# Mutations in a minibinder against a Mesorhizobium helix-turn-helix regulator

A glycine marks the binding site on this helix-turn-helix transcriptional regulator from Mesorhizobium, its missing side chain leaving the backbone open among leucine-rich helices. The binder is an 89-residue minibinder with two helices and four strands. All structures are models, and each gain, loss or retention of binding is assessed by computation, not experiment.

Target: MHETAIGEIQANRALRRRPAKRVCCGKRLEAAARLLTVLGNGRRLLTVMHLMEGERTVTGLRSRVGVSRSSVSQHLAILVEHGIVESRTKGARRYYSCRSEDAKALIAVLDVLARDDALPALSGVSAAPPAAN

Starting binder: GDDDDDDDKNLTKREKKILAVLRDGEFFPAVIRMISPAFPPDAKIKIRRVIDDDGNIYIIIDIEDKDGEEVEIILWFDKDGNFQIEIYN

Co-folded model of the target and the binder:
């Protein structure tokens, strides 16, 4: 049984129709949101994980990520645009790499969640109490 | 081609587990852990889980700072399986 949540979602959608004003904390929050949206795609996340292991070409990534060459190129373009991945040219080939500390931090959090038995700290509870006294 | 089977054969255990975290709704705690440092200090924070008729899960974070300014953040996965986050005030 779920609550009357659909009405609340629809109300939030109505609020979304207004252009969002940026609040004082909003720049950092929006930057984090963009990173998480970009990396919240399984193929892009897998691509970044491989690029952290070493430089790769599009062809090398296609064999690991399991999508078409054009799709890998599109994912890489998004990753480069957001500063998560870098490219350089050597001879006739383009190589991609990832040195993003933000991507490393996300993957480290995911590693913890993947190793631990479920982390119920956020299941139905309030926000984490402030520990920064 | 039929490439989907080859994808599973090439994934390491770690990669499978991380992708499962992304797919199984455990990504929301990871997101909250990543964005919470950007919350105003001493803000009141309420987090609720909402499930629609189709079983889609939405996480709604309501933030109110000391000055009464309010921000609402909604997390979900769209029907294509992509993580989404929207910020409202």
């Amino acid at each position: 049984m779920h609550e009357t949540a659909i009405g609340e979602i629809q109300a939030n959608r109505a609020l979304r129709r207004r252009p969002a004003k940026r609040v004082c904390c909003g720049k950092r929050l929006e930057a984090a949101a963009r990173l998480l949206t970009v990396l919240g795609n399984g193929r892009r996340l897998l691509t970044v994980m491989h690029l952290m292991e070493g430089e790769r070409t599009v062809t090398g990534l296609r064999s690991r990520v399991g999508v078409s060459r054009s799709s890998v190129s599109q994912h890489l373009a998004i990753l480069v645009e957001h500063g998560i991945v870098e490219s350089r040219t050597k001879g006739a080939r383009r190589y991609y790499s990832c040195r993003s500390e933000d991507a490393k931090a996300l993957i480290a959090v995911l590693d913890v969640l993947a190793r631990d038995d479920a982390l119920p700290a956020l299941s139905g509870v309030s926000a984490a109490p402030p520990a920064a006294n | 081609g039929d490439d989907d089977d080859d994808d599973d054969k090439n994934l390491t255990k770690r990669e499978k587990k991380i992708l499962a975290v992304l797919r199984d709704g455990e990504f929301f705690p990871a997101v909250i852990r990543m964005i919470s440092p950007a919350f105003p200090p001493d803000a009141k924070i309420k987090i609720r889980r909402v499930i629609d008729d189709d079983g889609n899960i939405y996480i709604i974070i309501d933030i109110e700072d000391k000055d009464g300014e309010e921000v609402e953040i909604i997390l979900w996965f769209d029907k294509d399986g992509n993580f989404q986050i929207e910020i409202y005030n």

That glycine is target Gly40. Each trial mutates the working design, the best binder so far, and is compared with it.

## Trial 1. L22M

L22M is predicted to leave the complex about as stable as before. In the binder's first helix, Leu22 rests on target Gly40 and Asn41. The longer, flexible methionine also reaches Gly42 and Leu45, but the pose shifts and binder Asn89 loses target Val23, perhaps cancelling the benefit. The mutation is set aside.

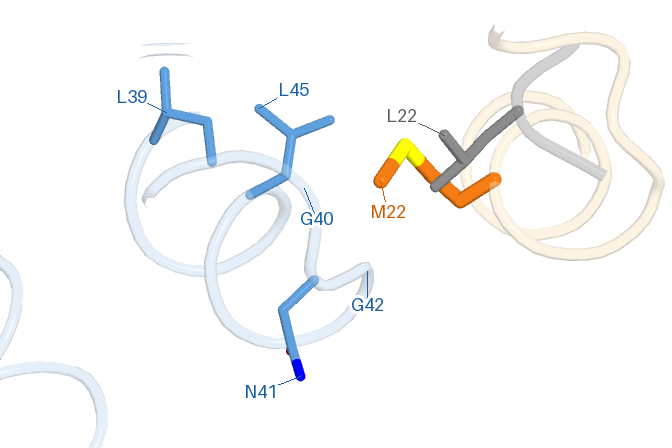
L22M beside target Gly40, Asn41, Gly42 and Leu45, with the old side chain gray, the new one orange and target residues blue. Here and below, any dashes link polar atoms that lie close in one sampled model; some don't hold up in repeat predictions, and the text doesn't count them.

## Trial 2. V31S

The modelled grip of the V31S variant loosens sharply. Val31, in the binder's second helix, lies against target Leu36, whereas the serine variant has no reliable placement. A small polar side chain probably covers this leucine poorly. Valine stays.

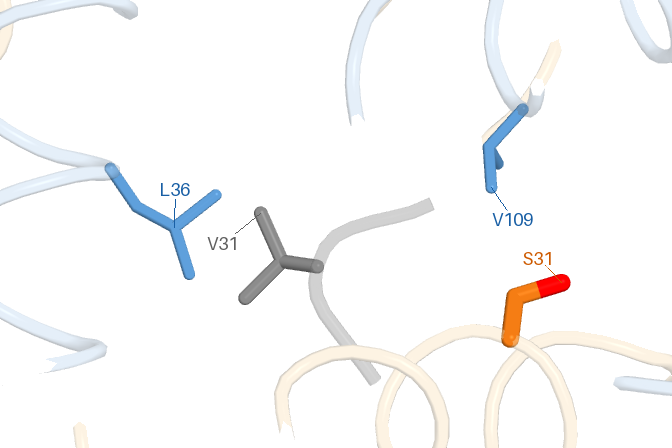
V31S near target Leu36 and Val109, with the variant overlaid on the working design's pose.

## Trial 3. E15D and L22M

For E15D with L22M, predicted binding is up. Binder Glu15, in the first helix, touches target Leu46 and hydrogen-bonds to His50, but lies near the like-charged Glu53. The shorter aspartate keeps both contacts without that proximity, while Met22 again adds target Gly42 and Leu45.

Because L22M alone is neutral, relief of charge repulsion plausibly explains the gain, although E15D is not tested separately. Both mutations enter the working design.

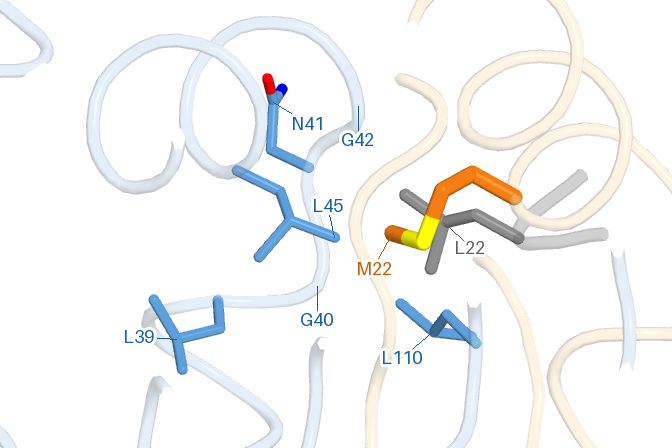
L22M among target Gly40, Asn41, Gly42 and Leu45.

## Trial 4. D7Q and E69Q

Together, D7Q and E69Q destabilize the modelled complex. Asp7, in the binder's opening loop, shares a backbone hydrogen bond with target Gly66; glutamine instead touches Gly66 and bonds to the Val67 backbone. Binder strand residue 69 moves from grazing target Lys21 and Val23 to contacting Arg22. Removing two negative charges near basic target segments may be the cost, and neither mutation is kept.

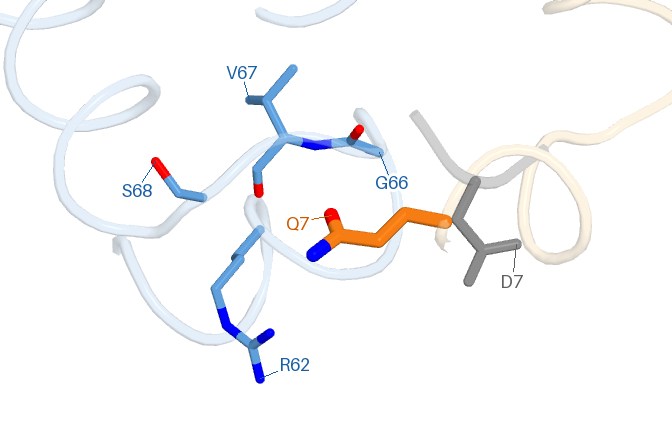
D7Q beside target Gly66 and Val67.

## Trial 5. K17V and L19D

With K17V and L19D, the predicted grip weakens greatly. In the binder's first helix, Lys17 contacts target Ala114, and Leu19 covers Gly42 and Leu46. The variant finds no dependable pose and is discarded. Placing a carboxylate on that nonpolar patch is a likely cause, though the mutations are not separated.

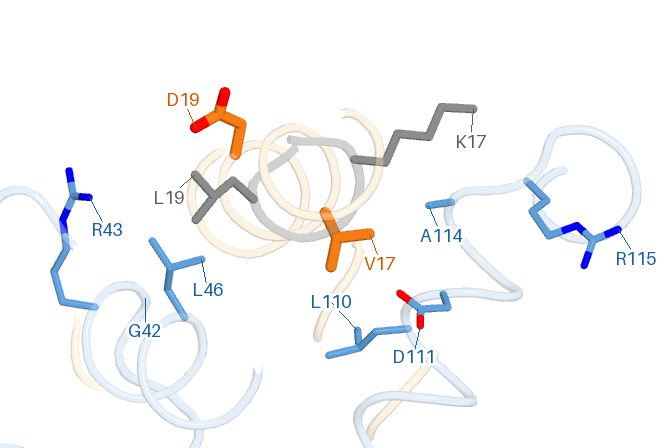
K17V and L19D with target Gly42, Leu46 and Ala114.

## Trial 6. D15N

The call for D15N is that computed binding falls steeply. Asparagine still touches target Leu46 and adds Met49, but the hydrogen bond to His50 disappears and the pose shifts. Both glutamate and aspartate make that bond, suggesting that the histidine prefers a carboxylate partner. Binder Asp15 remains.

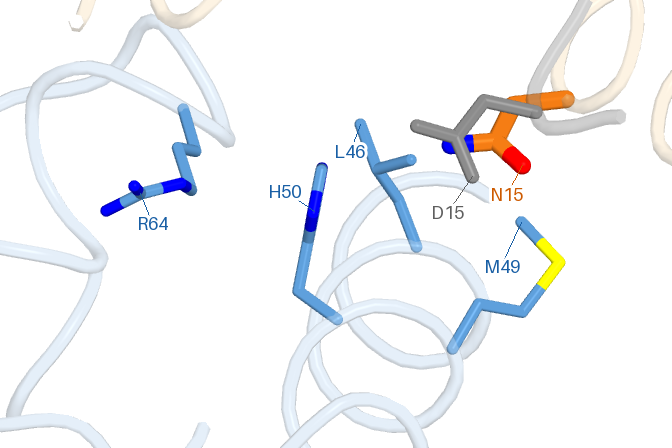
D15N near target Leu46, Met49 and His50.

## Trial 7. A30E

A30E is predicted to destabilize the complex strongly. Ala30, in the binder's second helix, only brushes target Val109, Leu110 and Leu113. Glutamate presses against Val109 and Leu113, the binder shifts, and its Met22 loses target Asn41 and Gly42. This nonpolar spot seems ill suited to a long, charged side chain, so alanine stays.

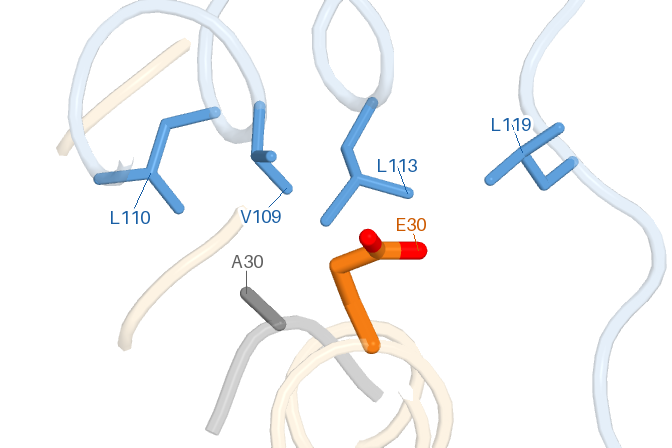
A30E facing target Val109, Leu110 and Leu113.

## Trial 8. D8N and I18K

The D8N and I18K variant has a much looser modelled grip. Binder loop residue 8 loses its salt bridge to target Arg43, although Asp7 forms one instead. In the first helix, Ile18 contacts target Leu46, Met49 and Leu110; lysine keeps only Met49 and pairs with Asp111, and the pose shifts. The new ion pair apparently cannot repay the combined losses, and both mutations are dropped.

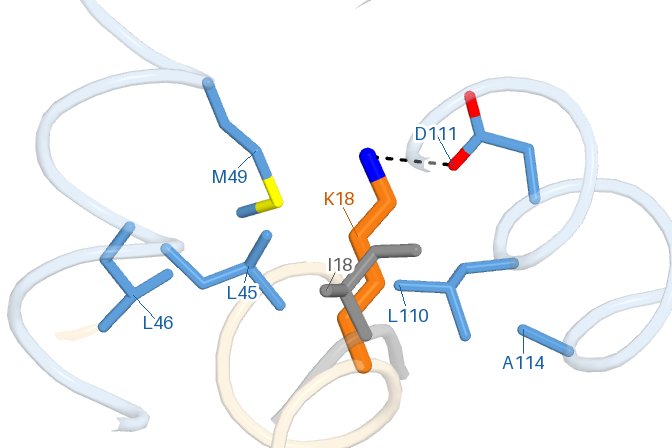
I18K among target Leu46, Met49, Leu110 and Asp111.

## Trial 9. K17F and I60R

Predicted binding is down for K17F with I60R. Phenylalanine extends binder position 17 from target Ala114 to Leu113. On the binder's second strand, Ile60 grazes target Ile9, whereas arginine finds no lasting partner. The pose shifts, with contacts both gained and lost elsewhere, so no single cause stands out. Neither mutation is retained.

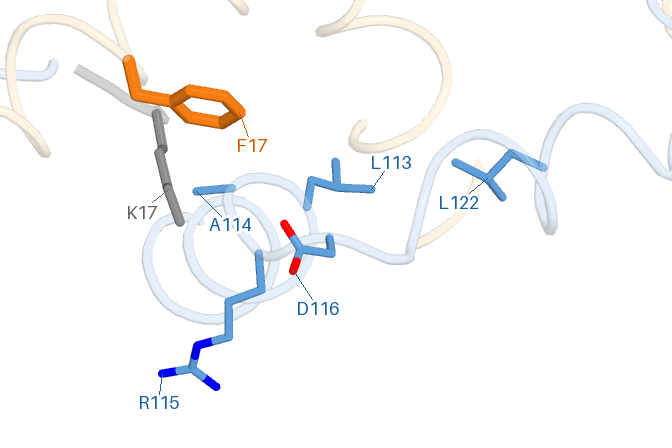
K17F beside target Leu113 and Ala114.

## Trial 10. K17V and V21W

K17V with V21W lowers the computed stability of the complex. Binder Val17 keeps the contact with target Ala114. One helical turn along, tryptophan adds target Leu110 to the Leu113 and Ala114 that Val21 touches, but the pose shifts and binder Ile18 loses Leu110. The large ring may displace existing packing. The working design is unchanged.

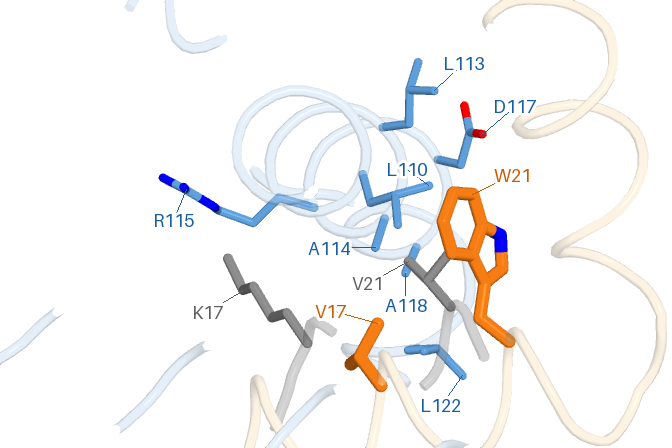
V21W and K17V near target Leu110, Leu113 and Ala114.

## Trial 11. D7T and R14K

The expected grip loosens with D7T and R14K. Binder Thr7 touches target Gly66 without the backbone hydrogen bond that aspartate makes. In the first helix, lysine preserves the salt bridge from binder Arg14 to target Asp111 but loses Met49, and the pose shifts. Either loss could matter, and the pair is rejected.

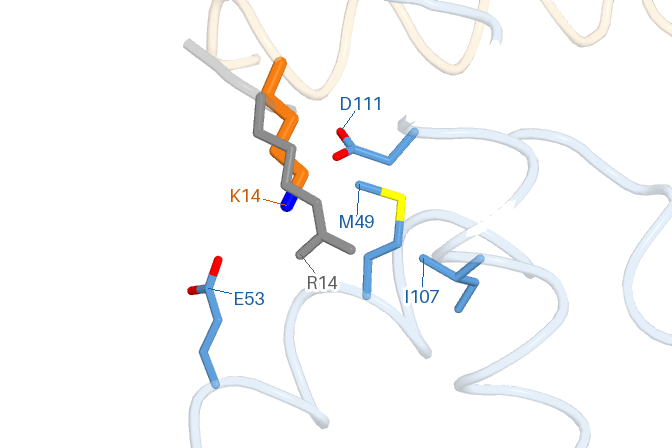
R14K with target Met49 and Asp111.

## Trial 12. A20Y

For A20Y, modelled binding is down. Neither alanine nor tyrosine at this position in the binder's first helix holds a persistent target contact, so the contacts do not explain the decline. Alanine is retained.

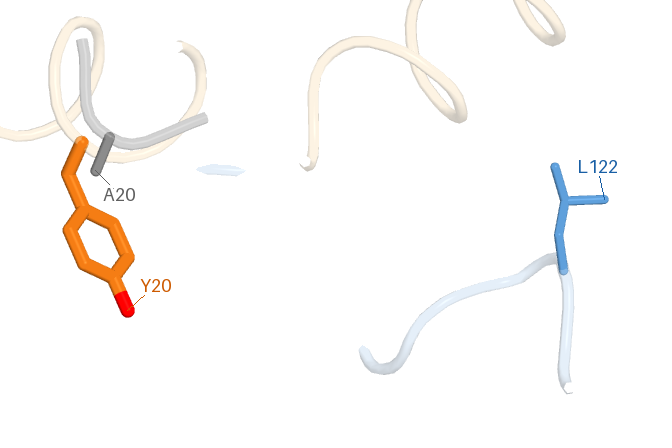
A20Y with target Leu122.

## Trial 13. P40L

P40L destabilizes the predicted complex severely. Binder Pro40, in the loop after the second helix, sits against target Cys24 and Cys25, while the leucine variant has no trustworthy pose. Proline restricts the backbone and may hold this loop in shape. It stays.

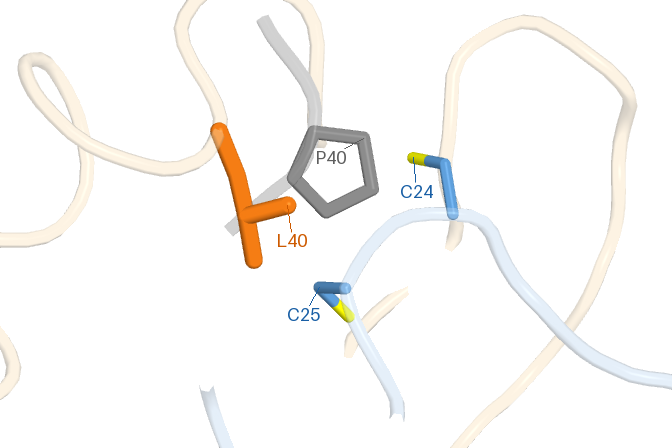
P40L near target Cys24 and Cys25, with the variant superimposed on the working design's pose.

## Trial 14. A30G

The computed grip of the A30G variant slackens markedly. Of the light contacts from binder Ala30 to target Val109, Leu110 and Leu113, only the last survives, and binder Met22 loses target Asn41. Glycine also tends to weaken helices. Taken with A30E, this suggests a need for a small, nonpolar helix former, and alanine remains.

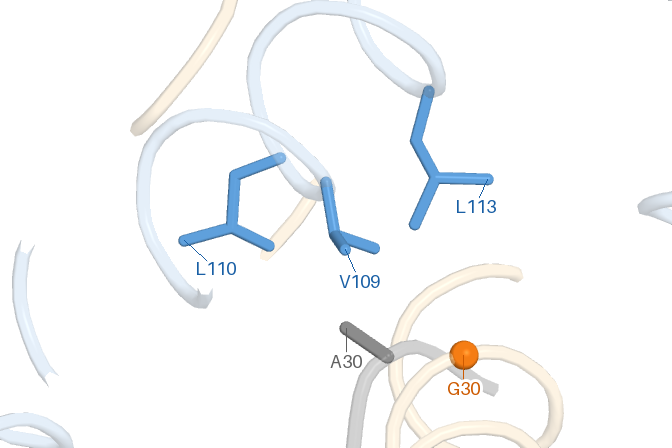
A30G opposite target Val109, Leu110 and Leu113.

## Trial 15. A38V

The prediction for A38V is that binding rises. At the end of the binder's second helix, both residues contact target Arg28 and Leu29. Valine's additional carbons probably fit more snugly against the leucine and the arginine's aliphatic stem. Elsewhere, binder Trp76 gains target Ile6, while binder Asn10 loses its bond to the target Ser63 backbone. A38V joins the working design.

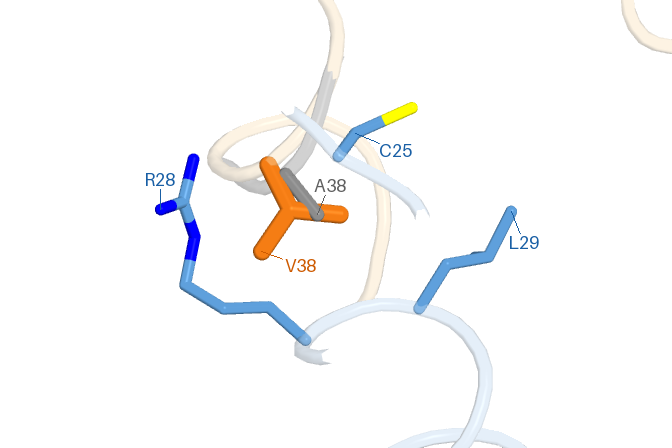
A38V against target Cys25, Arg28 and Leu29.

## Trial 16. I85V

I85V is expected to destabilize the complex. On the binder's last strand, both residues touch target Ala33, but with valine, binder Met34 loses target Ala105 and binder Ile35 loses target Leu29. Isoleucine's extra carbon may support the packing of the second helix, and Ile85 is kept.

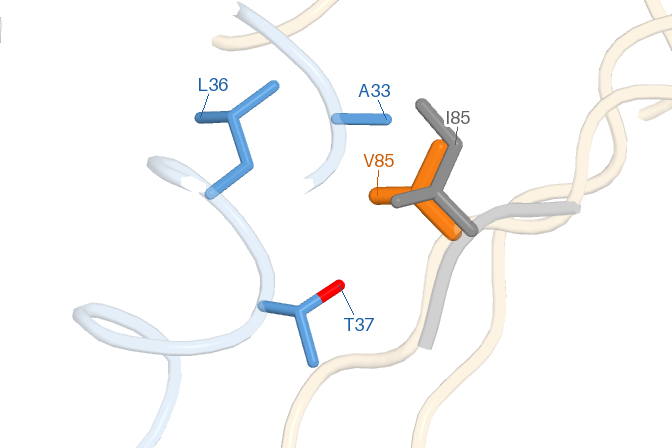
I85V near target Ala33, Leu36 and Thr37.

## Trial 17. D24N and E26K

The modelled grip tightens with D24N and E26K. Binder residue 24, closing the first helix, has no stable target contact in either form. Early in the second helix, Glu26 merely skims target Leu113, whereas lysine lies against it and hydrogen-bonds to its backbone. An amine suits the exposed carbonyls at a helix end, which may explain the gain, but neither mutation is isolated. Both are carried forward.

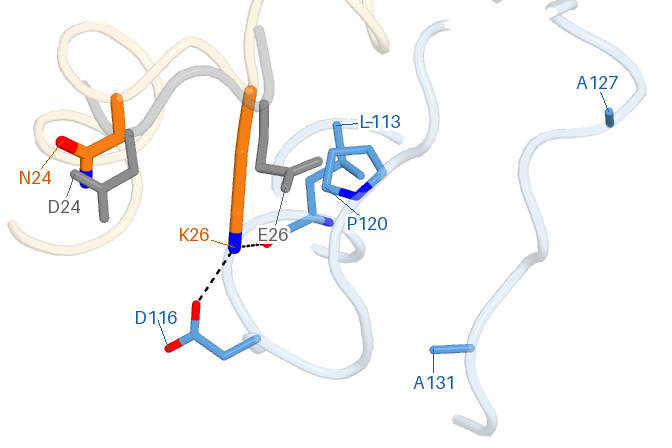
E26K and D24N with target Leu113 and Asp116.

## Trial 18. F27Y and I57L

For F27Y with I57L, predicted binding is essentially flat. In the binder's second helix, tyrosine keeps the contacts of Phe27 with target Gly40, Leu106 and Leu110 and adds hydrogen bonds to the Leu36 and Gly40 backbones. These may only offset the cost of burying a hydroxyl. Binder strand residue 57 has no regular target partner either way. Neither mutation is adopted.

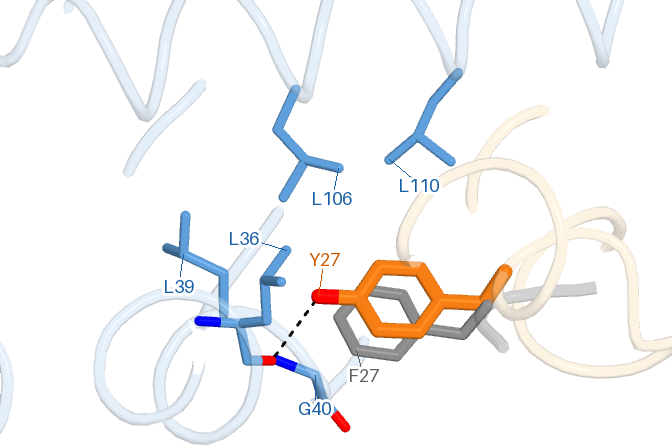
F27Y among target Leu36, Gly40, Leu106 and Leu110.

## Trial 19. N24G and P37K

N24G with P37K makes the computed complex less stable. Binder residue 24 still lacks a steady partner, and lysine gives up the faint contact between binder Pro37 and target Arg28. Binder Phe27 also loses target Gly40 and Leu106. Altered backbone preferences around the second helix could be responsible. Both mutations are discarded.

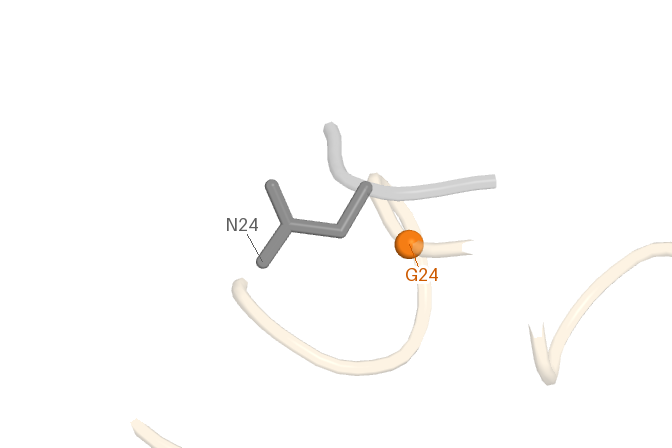
N24G, with no target residue near enough to be drawn.

## The final design

The best design is the trial 17 variant, carrying E15D, L22M, D24N, E26K and A38V. It is predicted to bind far better than the starting binder, with a confidently modelled interface.

Final binder: GDDDDDDDKNLTKRDKKILAVMRNGKFFPAVIRMISPVFPPDAKIKIRRVIDDDGNIYIIIDIEDKDGEEVEIILWFDKDGNFQIEIYN

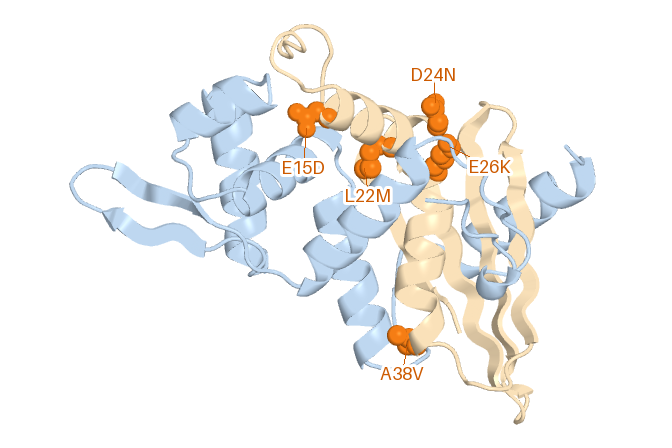
The final complex, with the target pale blue, the binder pale orange and side chains that differ from the start as orange spheres.

## What the target wants

The predictions favor a fitted nonpolar core. Binder Ile18, Leu19 and Met22 cover target Gly42, Leu45, Leu46, Met49 and Leu110. Binder Phe27 and Phe83 meet target Gly40, the latter with a backbone hydrogen bond, while binder Val31 and Met34 cover target Leu36. Size appears to matter, with alanine preferred at binder position 30, valine at 38, isoleucine at 85 and proline at 40.

Around this core, the models favor specific polar partners: a short carboxylate at binder position 15 for target His50, aspartates in the opening loop for Arg43, arginine at 14 for Asp111, and probably lysine at 26 for the Leu113 backbone.

They disfavor charged or polar replacements on the nonpolar face, glycine at binder position 30, and loss of the carboxylate at 15. Bulky residues that add contacts while shifting the pose also fare poorly, so extra contacts alone are an unreliable guide to predicted binding.